# Fitting a minibinder to a DUF7344 protein

The binder covers a largely nonpolar patch of helices, and the adjoining N-terminal loop, on a DUF7344 domain-containing protein from Haladaptatus halobius. It is an 85-residue minibinder that presents its second helix and part of a β-sheet to this surface.

Target sequence: MTLCKHTTHDIPVDALMKVLTDPCRRTVLSYLRTKDTDIAILDELAGYVQNNVEAIRSHYQAQIVLVHQHLPALADHRLIEYDTRHQTIRYRESTVGEAFLKVTAQGE

Starting binder: MERELRKLVEKAYALYKKDPRRPFAVESENIRIEYRDGEMIFYVRYNGRVHRFAVPVAGNSLETVYRLALGMVVIIAIQEAREAQ

Co-folded model of the target and the binder:
């Protein structure tokens, strides 16, 4: 009897929570979600993060944490597509991501 | 459940603000919150099953803690609906 692969979606809730509760990663997803296109370049994303995440103090710091920490984590969970050669980021719509971002972004 | 969650998070957050170093637990009909070391552990009963997730509290406002917890409840609801099929 092989393991049922589809039940593992229910198991990594804690891992997904850790990805989605980081304020920088939420800021990244919110920005990408609300753009008129679904593609951003790293430089514009770094500028947005610097202006909107209190812990990020400089454009250089923003680029470092995005490239080495946040963009890989988001891509690993298929929330974005990250092209390191062209330094472009594409938003990937998902039911779970959309629902979570709606709740956390709207202050009703 | 949204109203229940809001009320319990408010209670937990008030205890947290009173003494952030002291562990505590608060509980309602479907939700239990245990606090320790800057983190709230939520146990949420949904469709007869108990789901566990952690929300960081240190450095976060009440509203942020509540919205993160609510977001996780929404994820639980989506996953439960998928399993029912």
């Amino acid at each position: 009897m092989t393991l049922c692969k589809h039940t593992t979606h229910d198991i990594p809730v804690d891992a997904l929570m850790k990805v989605l509760t980081d304020p920088c990663r939420r800021t990244v997803l919110s920005y990408l979600r609300t753009k008129d296109t679904d593609i951003a370049i790293l430089d514009e994303l770094a500028g947005y993060v610097q202006n909107n995440v209190e812990a990020i103090r400089s454009h250089y710091q923003a680029q470092i944490v995005l490239v080495h920490q946040h963009l890989p984590a988001l891509a690993d969970h298929r929330l974005i597509e990250y092209d390191t050669r062209h330094q472009t980021i594409r938003y990937r719509e998902s039911t779970v991501g959309e629902a979570f971002l709606k709740v956390t972004a709207q202050g009703e | 459940m949204e109203r229940e969650l809001r009320k319990l998070v408010e209670k937990a957050y008030a205890l947290y603000k009173k003494d952030p170093r002291r562990p505590f637990a608060v509980e309602s009909e479907n939700i239990r919150i245990e606090y320790r070391d800057g983190e709230m552990i939520f146990y949420v009963r949904y469709n007869g099953r108990v789901h566990r997730f952690a929300v960081p509290v240190a450095g976060n406002s009440l509203e942020t803690v509540y919205r993160l917890a609510l977001g996780m409840v929404v994820i639980i609801a989506i996953q439960e609906a998928r399993e029912a099929q």

All structures and effects on binding described here are computed, not measured. Each design makes one swap in the binder and is compared with the working design, the best so far.

## Along the binder's second helix

The first design swaps R to M at position 67, where arginine hydrogen-bonds to the backbone of the target's V103. Binding-wise, the variant is predicted to be impaired. No reliable pose emerges, but methionine cannot donate that hydrogen bond, which may explain the loss.

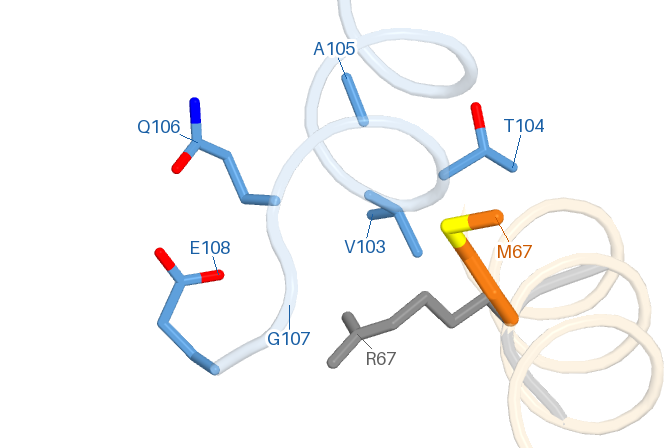
R to M at 67, overlaid on the earlier pose near target residues V103 to E108, with the old side chain gray, the new one orange and the target's residues blue. Throughout, dashed lines are the polar contacts of just the one model drawn; some don't hold up in repeat predictions, and the text doesn't count them.

Next comes M to Q at position 72, where methionine rests against the target's M17 and F100. The modelled interface is plausibly less stable. The pose is uncertain; glutamine probably keeps much of the bulk while bringing a polar amide into greasy surroundings.

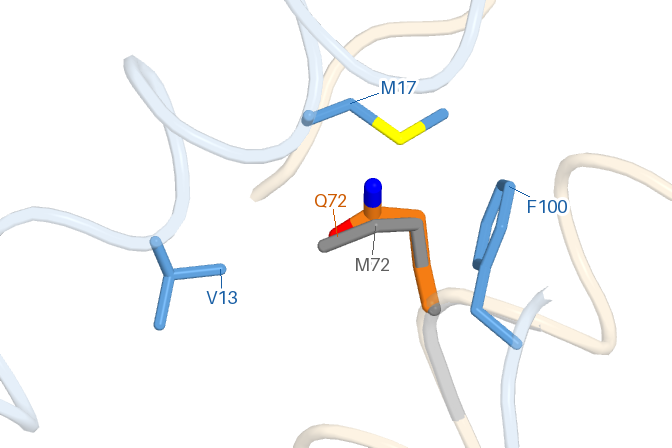
M to Q at 72, overlaid on the earlier pose beside target V13, M17 and F100.

Swapping Q to L at position 79 removes a hydrogen bond to the backbone of the target's H9. The prediction: a better binder. Leucine grazes the target's I11, V13 and V96, and the binder's I76 now meets V13. Nonpolar contact seems worth more here than the hydrogen bond. This becomes the working design.

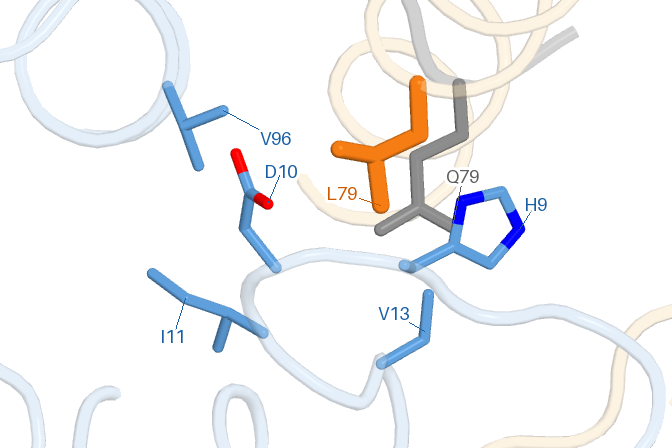
Q to L at 79, with target H9, D10, I11, V13 and V96.

The swap of L to S at position 68 replaces a leucine lying against the target's T21. Predicted binding is severely impaired. The model cannot place this variant with confidence, and small, polar serine presumably leaves that surface uncovered.

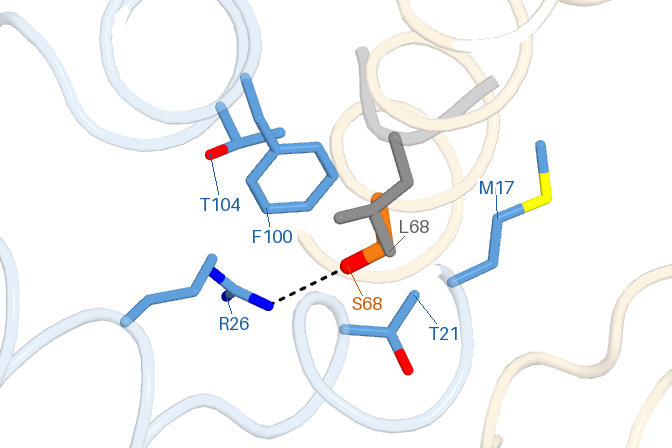
L to S at 68, with target M17, T21, R26, F100 and T104.

The following design swaps I to T at position 76, the isoleucine touching the target's V13. The interface is expected to be less stable, and no dependable pose results. Threonine keeps the branched shape but is smaller and more polar, likely a poorer partner for valine.

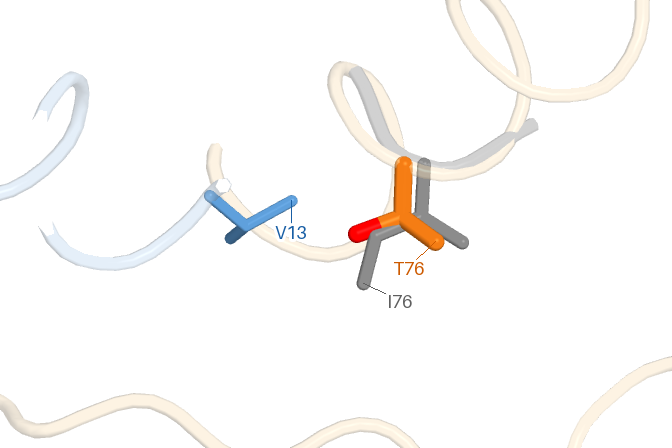
I to T at 76, with target V13.

With I to F at position 78, a ring replaces the isoleucine that sits on the target's T95 and V96. The computed result: a worse binder. Phenylalanine keeps those partners and the binder's V74 reaches the target's A99, but the salt bridge from binder R52 to target D14 disappears. The larger ring may shift how the binder sits.

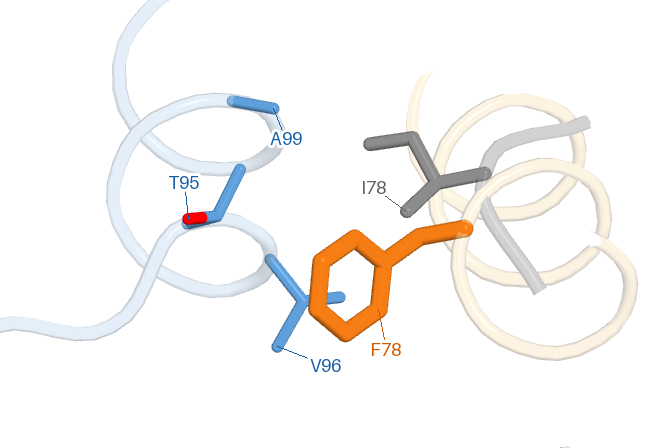
I to F at 78, with target T95, V96 and A99.

Another design swaps I to N at position 78, facing the same target residues. Its predicted binding is greatly impaired, with no trustworthy pose. Taken with phenylalanine, this suggests that the site prefers a medium-sized nonpolar residue and tolerates polarity less than extra bulk.

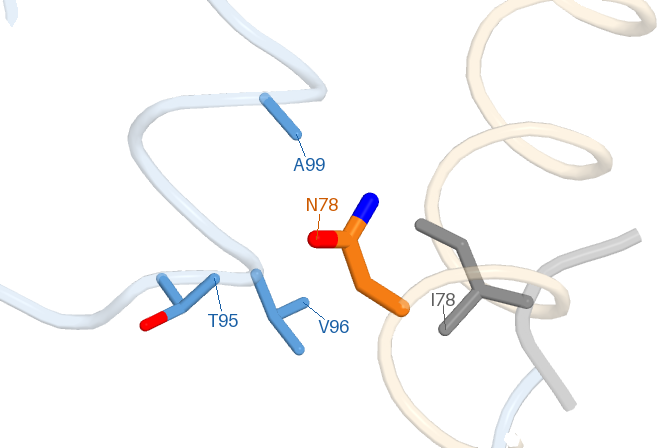
I to N at 78, with target T95, V96 and A99.

The swap of I to L at position 75 alters a side chain nestled among the target's L16, V96 and F100. The predicted interface is plausibly less stable, and its geometry is unresolved. Because these residues are isomers, the position of the branch probably matters.

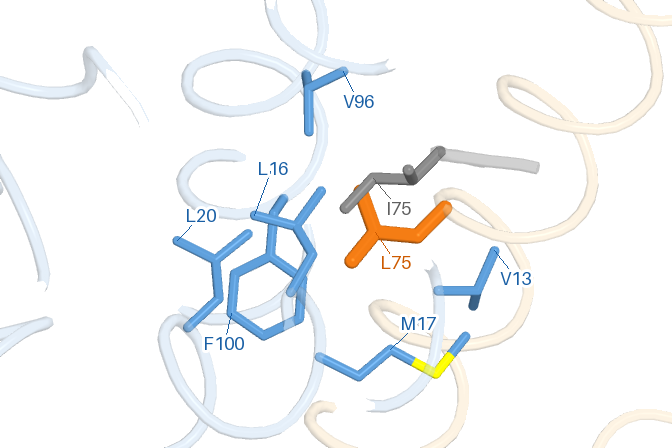
I to L at 75, with target V13, L16, M17, L20, V96 and F100.

Swapping L to V at position 70 shortens the residue that leans on the target's V103. The forecast: a worse binder. Valine still touches V103, while the binder's R67 meets the target's Q106 and its R82 hydrogen-bonds to the target's T95. These contacts do not explain the decline, though valine generally suits helices less than leucine.

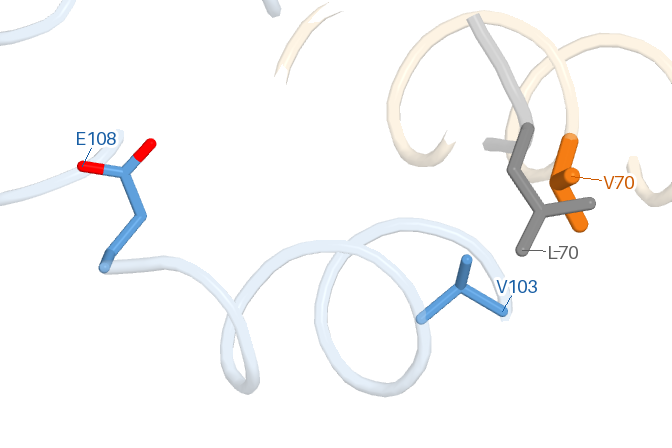
L to V at 70, with target V103 and E108.

## The target's M17 and N-terminal loop

The next design swaps M to A at position 72, where methionine now spans the target's V13, M17 and F100. Binding-wise, it is predicted to be greatly improved. Alanine touches only M17; the binder's I75 gains the target's V13, while the binder's V55 leaves M17. A small side chain may let the helix settle more snugly, which glutamine would not have allowed. The swap joins L79 in the working design.

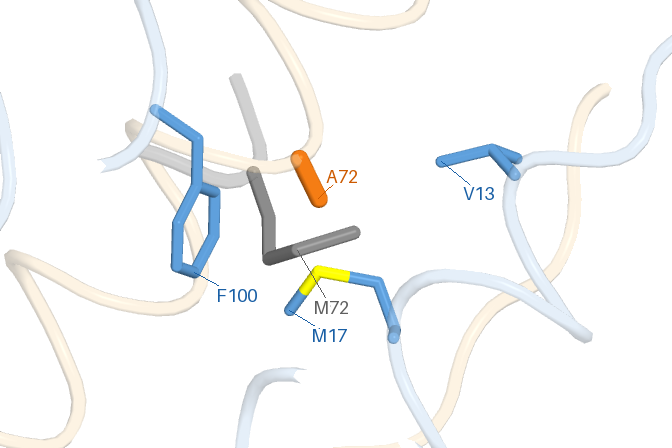
M to A at 72, with target V13, M17 and F100.

With L to Y at position 79, an aromatic residue replaces the leucine now lying against the target's I11 and P12. The modelled interface is about as stable as before. Tyrosine keeps those contacts and adds the target's V96, so the site seems to accept either hydrophobic shape. Leucine stays.

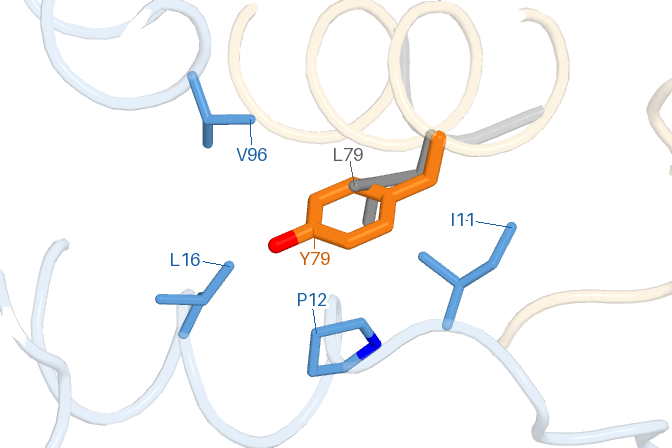
L to Y at 79, with target I11, P12, L16 and V96.

Swapping E to V at position 83 removes a negative charge close to the target's likewise negative D10. The prediction: essentially no change in binding. Valine brushes the target's I11, and the binder's L79 reaches the target's V96. Perhaps water already screens the repulsion at this edge.

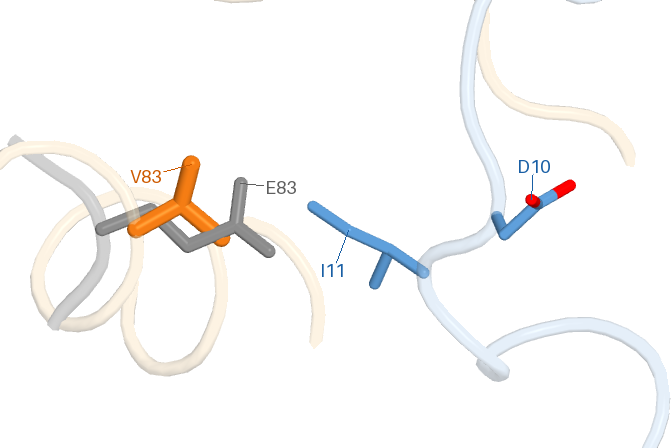
E to V at 83, with target D10 and I11.

In the first strand, E to R at position 27 replaces a glutamate hydrogen-bonded to the backbone of the target's L3. Computed binding is about unchanged. Arginine finds no lasting partner, suggesting that the original bond contributes little.

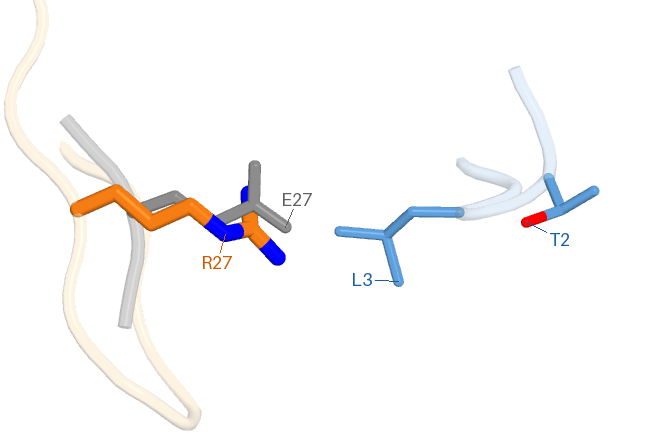
E to R at 27, with target T2 and L3.

## Helix and sheet around the nonpolar patch

Back on the helix, A to L at position 72 enlarges the residue touching the target's M17. The interface is predicted to be far less stable. Leucine reaches the target's M17, T21 and F100, but the binder's I75 and I76 both lose the target's V13, with I76 moving onto M17. The bridge from binder R52 to target D14 also breaks. Like methionine and glutamine, leucine is probably too large for a close fit.

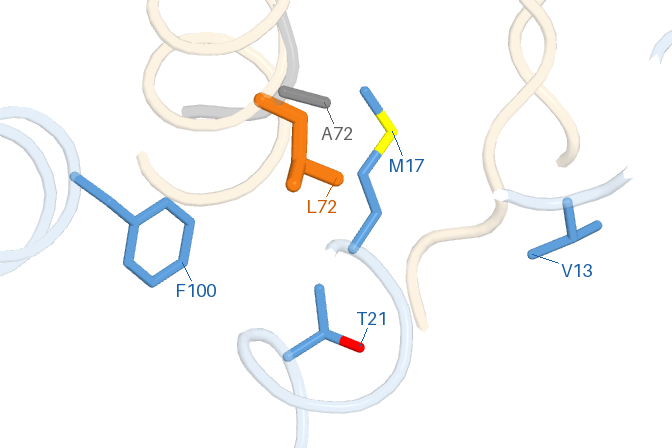
A to L at 72, with target V13, M17, T21 and F100.

The swap of I to Y at position 76 revisits the isoleucine on the target's V13. The expected result: a much worse binder. Tyrosine keeps V13 and adds the target's H9, but the binder's R52 again parts from the target's D14. With threonine also disfavored, this spot appears to need a compact hydrophobic group.

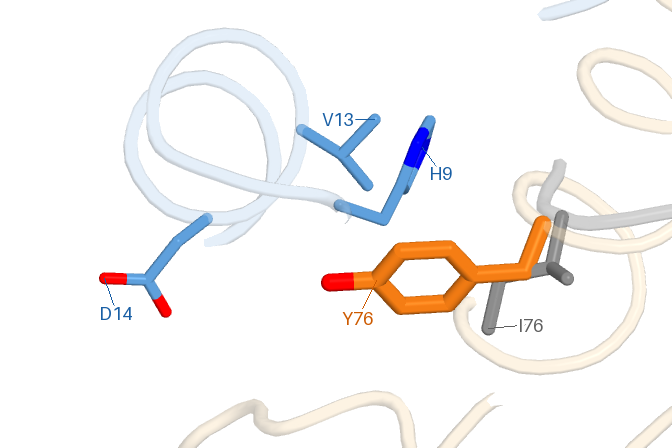
I to Y at 76, with target H9, V13 and D14.

In the fourth strand, H to Y at position 51 replaces a histidine resting on the target's I11. Predicted binding is largely unchanged. Tyrosine extends across the target's H9, I11 and V13, but the extra coverage brings no evident benefit.

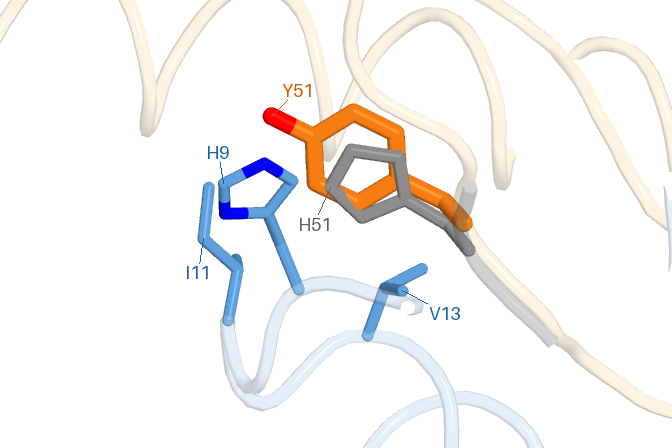
H to Y at 51, with target H9, I11 and V13.

Swapping Y to F at position 43 removes the hydroxyl from a third-strand ring lying against the target's K5. The computed interface is plausibly as stable as before. Phenylalanine holds the same contact, so the hydroxyl looks dispensable.

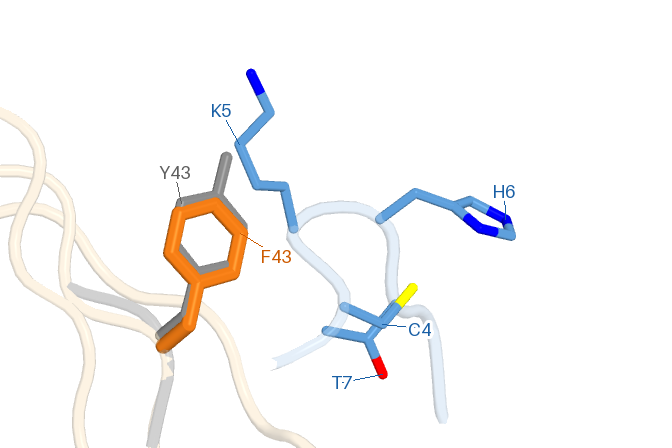
Y to F at 43, with target C4, K5, H6 and T7.

In the second strand, R to A at position 32 trims an arginine that touches the target's L3 and sits near its positively charged K5. The forecast: no real change in binding. Alanine makes no persistent contact. Lost packing and relieved repulsion may cancel, or both may be minor.

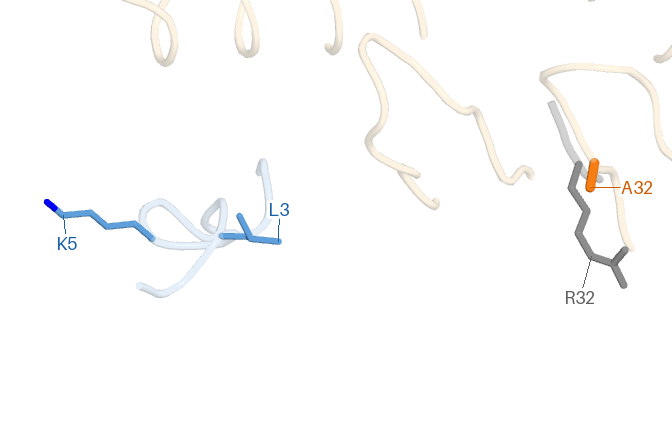
R to A at 32, with target L3 and K5.

The swap of G to L at position 71 adds a side chain where the helix only skims the target's F100 and V103. Binding is predicted to be sharply impaired. Leucine contacts the target's L20, A99, F100 and V103, and the binder's L68 and V74 gain partners. However, the binder's I75 loses the target's V96 and F100, and its I78 loses V96. The leucine likely wedges the helix out of its seat.

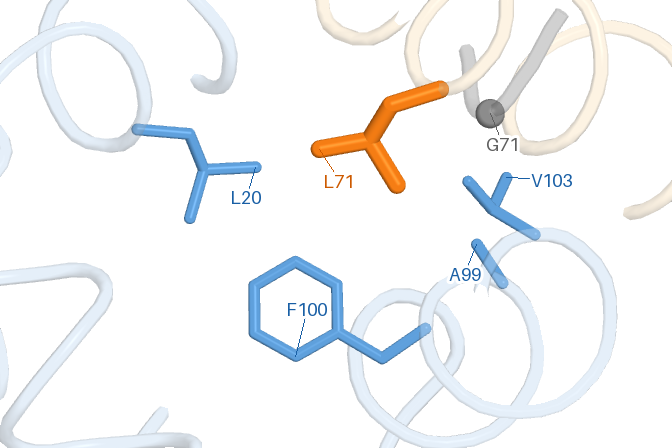
G to L at 71, with target L20, A99, F100 and V103.

## What the target's surface asks of a binder

The best design carries Q to L at position 79 and M to A at position 72. It is predicted to bind far better than the starting design, with a confidently modelled interface.

Final binder: MERELRKLVEKAYALYKKDPRRPFAVESENIRIEYRDGEMIFYVRYNGRVHRFAVPVAGNSLETVYRLALGAVVIIAILEAREAQ

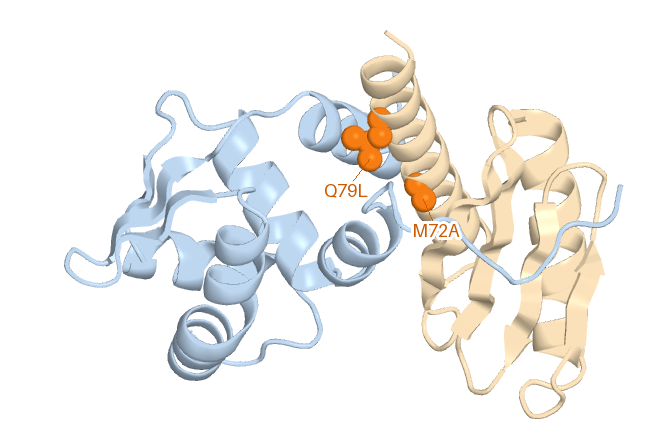
The whole final complex, with the target pale blue, the binder pale orange and the side chains that differ from the start as orange spheres.

The predictions favor a closely seated helix, with small residues at binder positions 71 and 72, glycine and alanine, opposite the target's F100 and M17. Around them, they favor isoleucines at 75, 76 and 78 to cover the target's V13, L16, T95, V96 and F100. They also favor leucines at 68 and 70, against the target's T21 and V103, and arginine over methionine at 67. Position 79 does best with leucine or tyrosine beside the target's I11 and P12.

The salt bridge from binder R52 to target D14 looks worth preserving, since its loss accompanies several poorer designs, though no swap tests it directly. The sheet positions tried, along with position 83, appear tolerant. The changes to avoid are polar replacements for the helix's packing residues and added bulk at 71, 72, 76 or 78, where a side chain can keep or gain contacts while its neighbors lose theirs.